Fitting a nanobody to a LytTR-type domain

The chemical problem at this site was how to hold a surface made of helix, strand and loop, where the greasy side chains of the target's tyrosines and leucines lay among serines, charged groups and backbone carbonyls. Burying the first kind can pay, but a polar group that loses its water needs a new partner.

The target was an HTH LytTR-type domain-containing protein from Spirosomataceae: MKKIRIGGHLFAQPKKLLRLEADVNYTHIYYKDGRYVYVATTLGKLESRLKEHGFYRVDRGTVVNVDSIKSYRKVGSCLKAKLSNDLEVNVSKRRVKAFLELSSALAS

The starting binder, our first template, was this nanobody: QVQLVESGGGLVQPGGRLRLSCAASGFTFPIALAQWYRQSPGTERELVAAIIYEDDFTDYGDSVKGRFTISRDNAKTTVYLEMNSLKPEDTATYYCSARAPYEAYWGRGTQVTVSS

Every structure and verdict here came from prediction, not from measurement. Residues are numbered straight along each chain, without an antibody scheme. Each round changed one binder residue in the template, meaning the best design up to that point.

We began with alanine 104 to leucine, in CDR3, where the alanine rested against the target's Ala107. The predicted call: no difference. The leucine lay against target Ser104 instead, and binder Arg99 gained a hydrogen bond to the backbone of target Ser103. This looked like an even trade, and the template stood.

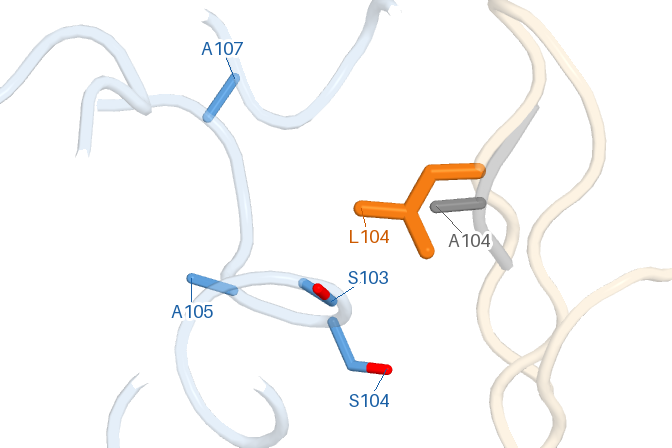
Alanine 104 to leucine near target Ser103, Ser104 and Ala107, with the old side chain gray, the new one orange and target residues blue, as in all close-ups. Each close-up shows one of several predicted models, with close polar atoms joined by dashes; the description keeps to bonds found in a majority of the models.

Next came isoleucine 52 to tyrosine, at a CDR2 residue that leaned on target Tyr72. As for this change, the binder ended up binding worse in the prediction. No reliable pose emerged, so any reason is a guess, but a rigid ring may have been too bulky there.

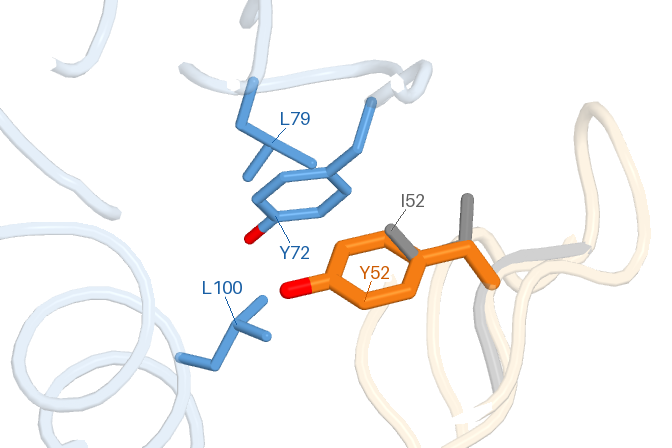
Isoleucine 52 to tyrosine, laid onto the template's pose, with target Tyr72, Leu79 and Leu100.

Also in CDR2, a phenylalanine lay against target Lys74. Now, when it came to phenylalanine 57 to tyrosine, predicted binding stayed where it was. The new ring kept that contact, and binder Tyr37 picked up a hydrogen bond to target Ser104. The ring apparently did the work with or without a hydroxyl, and the phenylalanine remained.

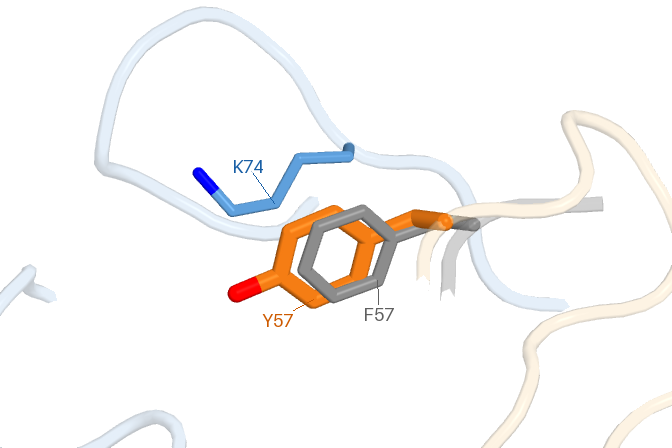
Phenylalanine 57 to tyrosine beside target Lys74.

Round four took tyrosine 105 to leucine, at a CDR3 residue that only grazed target Ala107. The computed call: no difference. The leucine merely brushed target Ala107 and Ser108, so neither side chain seemed to contribute much. The change was not kept.

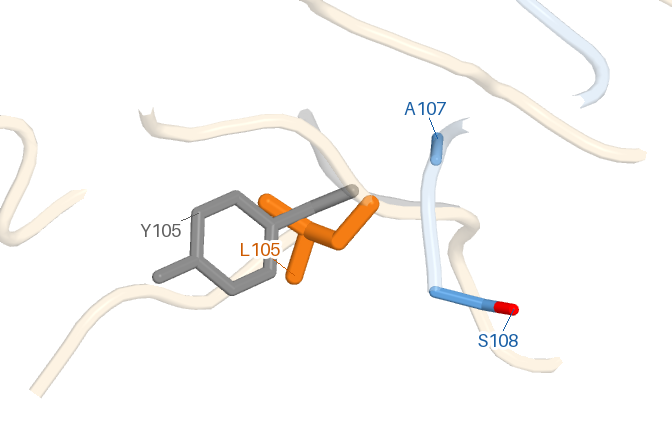
Tyrosine 105 to leucine near target Ala107 and Ser108.

Then came arginine 99 to isoleucine. This CDR3 arginine hydrogen-bonded to the target's Val66 backbone and Tyr72, and pressed against its Val66 and Ser103. As for the isoleucine version, it was predicted to bind worse. The model could not place it with confidence, plausibly because a hydrocarbon side chain cannot donate those bonds.

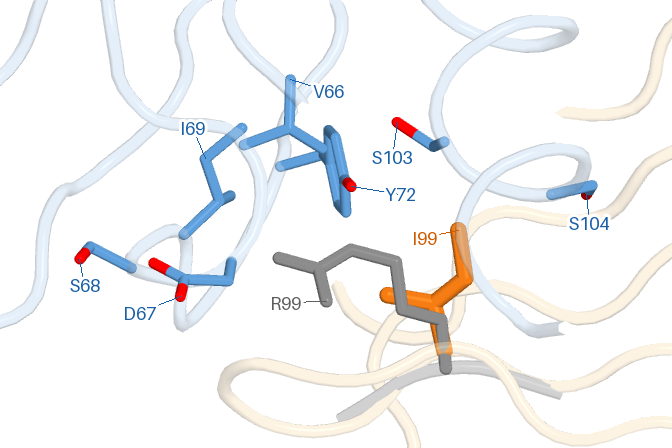
Arginine 99 to isoleucine, laid onto the template's pose, with target Val66, Tyr72 and Ser103.

Round six returned to the ring on target Lys74. When it came to phenylalanine 57 to aspartate, predicted binding got worse, and the pose was uncertain. An acid beside a lysine sounds attractive, but exposed salt bridges are often weak, and the ring's broad contact was probably worth more.

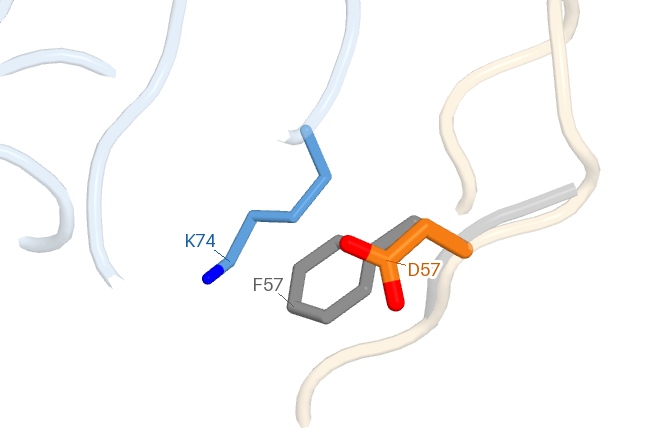
Phenylalanine 57 to aspartate, laid onto the template's pose, beside target Lys74.

Arginine 99 to glycine revisited the residue bonded to target Val66 and Tyr72. The predicted call: worse, with no dependable pose. Since both isoleucine and glycine fell short, the arginine's reach and hydrogen-bond donors seemed to be what counted.

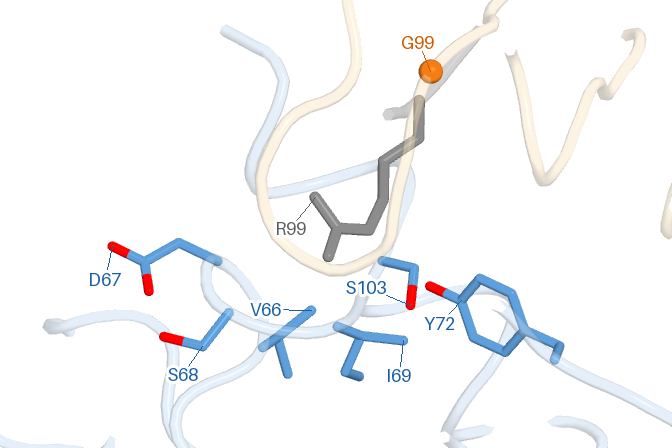
Arginine 99 to glycine, laid onto the template's pose, with target Val66, Tyr72 and Ser103.

Round eight tried isoleucine 52 to arginine, again at the contact with target Tyr72. As for this variant, it ended up binding worse in the model and found no settled placement. A long, charged side chain presumably suited this nonpolar spot poorly, particularly with target Arg73 and Lys74 nearby.

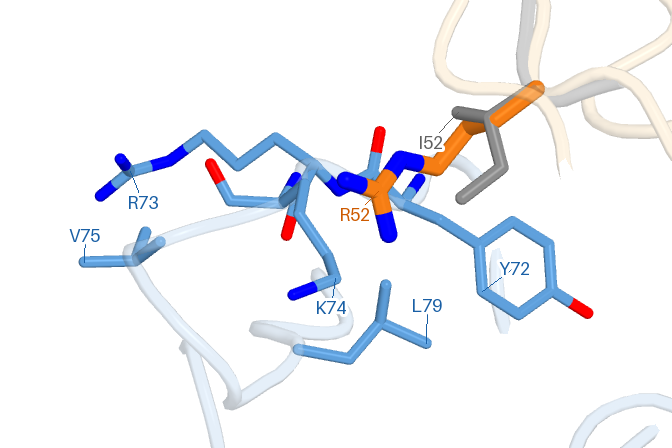
Isoleucine 52 to arginine, laid onto the template's pose, with target Tyr72, Arg73 and Lys74.

An aspartate in CDR2 made a hydrogen bond to the backbone of target Lys74. Now, when it came to aspartate 55 to glutamate, predicted binding got worse, and the pose could not be trusted. The charge was unchanged, so the extra carbon may have carried the carboxylate past its partner.

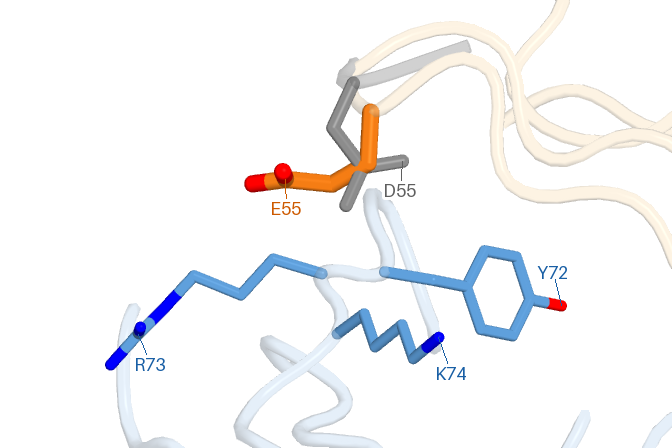
Aspartate 55 to glutamate near target Tyr72, Arg73 and Lys74.

Round ten took glutamine 35 to arginine. The glutamine, in CDR1, hydrogen-bonded to the target's Leu100 backbone and Ser104. The computed call: worse. There was no convincing pose to inspect, but arginine may have been too long for the space against that helix.

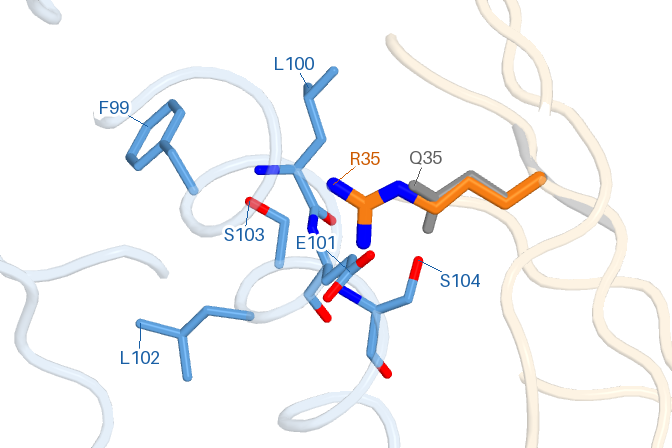
Glutamine 35 to arginine, laid onto the template's pose, with target Leu100, Glu101 and Ser104.

Phenylalanine 57 to arginine replaced the ring on target Lys74 once again. As for that change, the binder was expected to bind worse, and its placement was unresolved. Like charges may have repelled, but aspartate had also lost ground while tyrosine held level, so the simpler inference was a preference for an aromatic ring.

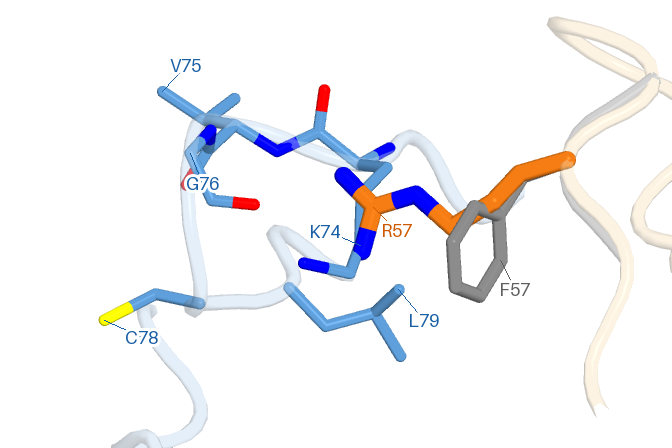
Phenylalanine 57 to arginine, laid onto the template's pose, with target Lys74, Val75 and Leu79.

Round twelve took alanine 50 to leucine, at a CDR2 residue with no consistent target contact. When it came to this change, predicted binding got better. The leucine reached target Leu100, although binder Arg99 stopped pressing on target Val66. It had probably filled a gap with well-matched hydrophobic surface, and this design became the template.

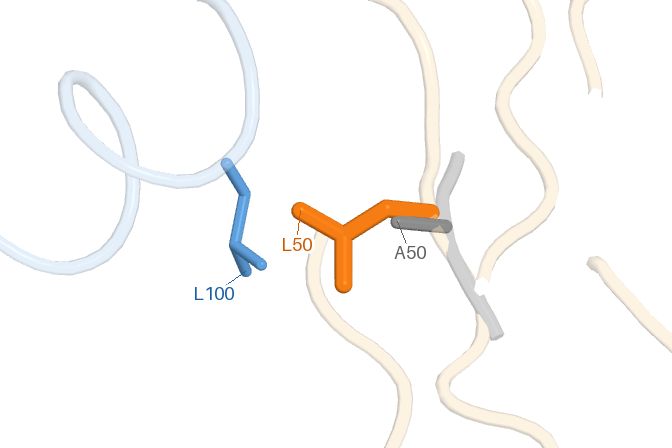
Alanine 50 to leucine beside target Leu100.

Next was glutamate 54 to tryptophan, where the CDR2 glutamate lay against target Arg73. The predicted call: far worse, with no credible pose. The change removed a negative charge beside an arginine and added a large ring, and either could have been responsible.

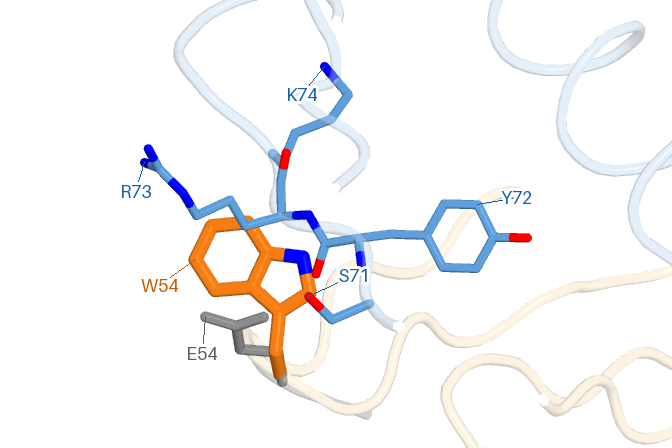
Glutamate 54 to tryptophan, laid onto the template's pose, with target Ser71, Tyr72 and Arg73.

Round fourteen tried isoleucine 52 to leucine, at the residue resting on target Tyr72. As for this one, the binder ended up binding better in the prediction. The leucine touched the target's Tyr72, Arg73 and Leu100, while binder Glu54 gained contact with target Ser71 and binder Asp55 with target Arg73. Moving the branch one carbon outward apparently improved the fit without the bulk of tyrosine or the charge of arginine. The template now carried both leucines.

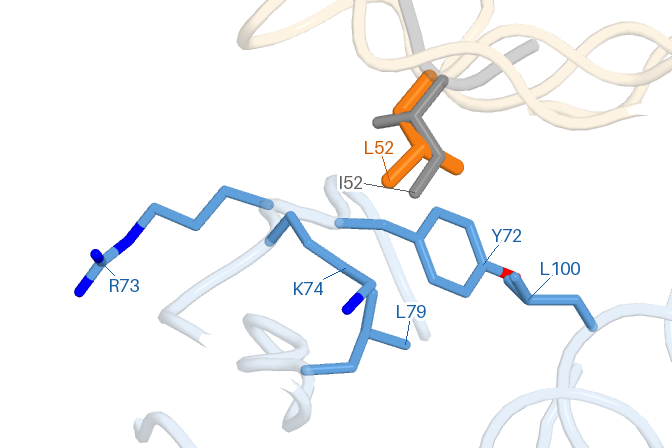
Isoleucine 52 to leucine with target Tyr72, Arg73 and Leu100.

A serine in CDR3 scarcely reached target Ser104. Now, when it came to serine 97 to methionine, predicted binding got better. The methionine lay along the target's Ser103, Ser104 and Ala107, and binder Trp106 gained a backbone-to-backbone hydrogen bond with target Ser108. Binder Leu33 lost its contact with target Leu100, and binder Gln35 its bond to target Ser104. Covering those small helix residues with a long, flexible side chain presumably outweighed the losses, and the methionine joined the template.

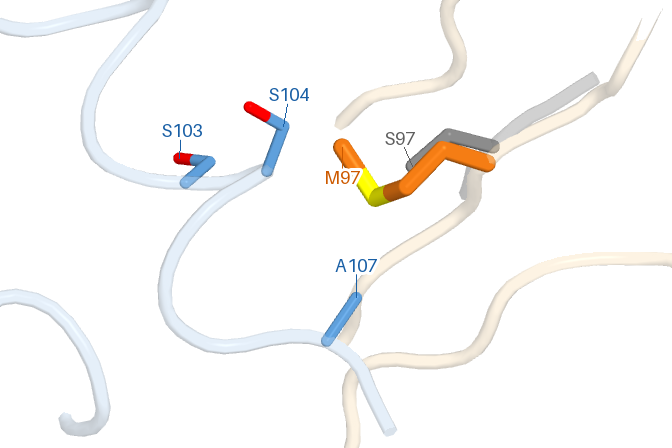
Serine 97 to methionine with target Ser103, Ser104 and Ala107.

Round sixteen took leucine 52 to glycine, at the residue now touching target Tyr72, Arg73 and Leu100. The computed call: far worse. No firm pose remained, probably because losing the side chain left a hollow and loosened the loop.

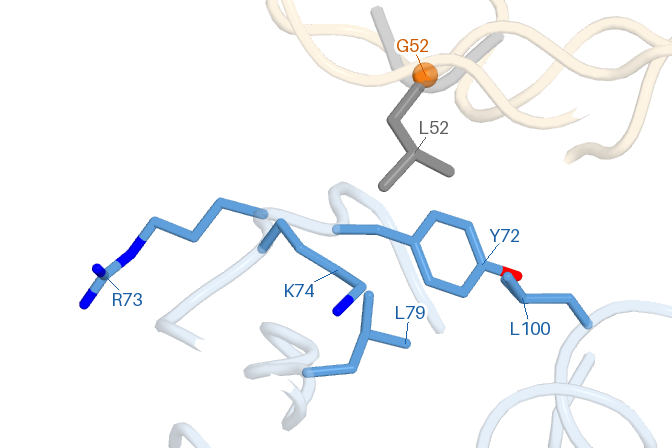
Leucine 52 to glycine, laid onto the template's pose, with target Tyr72, Arg73 and Leu100.

The best design was therefore the one from round fifteen, combining alanine 50 to leucine, isoleucine 52 to leucine and serine 97 to methionine. It was predicted to bind far better than the start, with a confidently modelled interface.

Its sequence was: QVQLVESGGGLVQPGGRLRLSCAASGFTFPIALAQWYRQSPGTERELVALILYEDDFTDYGDSVKGRFTISRDNAKTTVYLEMNSLKPEDTATYYCMARAPYEAYWGRGTQVTVSS

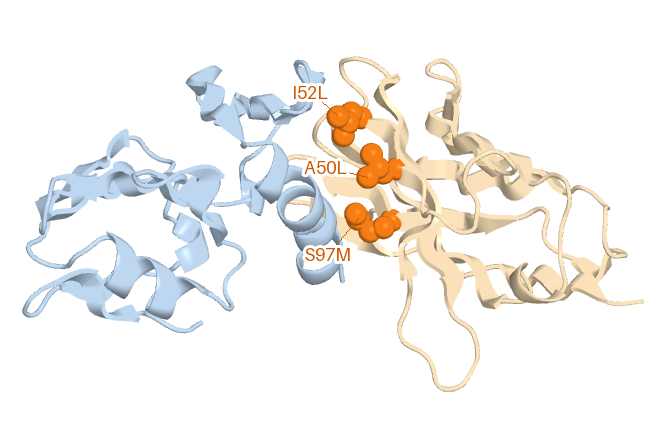
The whole final complex, with the target pale blue, the binder pale orange and the side chains that differ from the start as orange spheres.

So what did this target want? The predictions favored medium-sized hydrophobic side chains over its Tyr72 and Leu100, supplied by binder Leu50 and Leu52, and a flexible one, binder Met97, along its helix from Ser103 to Ala107. Around these they favored keeping specific partners: binder Arg99 for the backbone at target Val66, Asp67 and Ile69, binder Gln35 for the target's Leu100 backbone, binder Glu54 beside target Arg73, and the short binder Asp55 and an aromatic ring at 57 for target Lys74. Binder Tyr102 and Trp106 also made backbone bonds, though neither was varied, while leucine at binder 104 or 105 brought no clear gain.

The things to avoid, by these predictions, were a large ring, a positive charge or a missing side chain at binder position 52, a charge in place of the ring at 57, tryptophan at 54, longer side chains at 35 and 55, and stripping the hydrogen-bond donors from 99.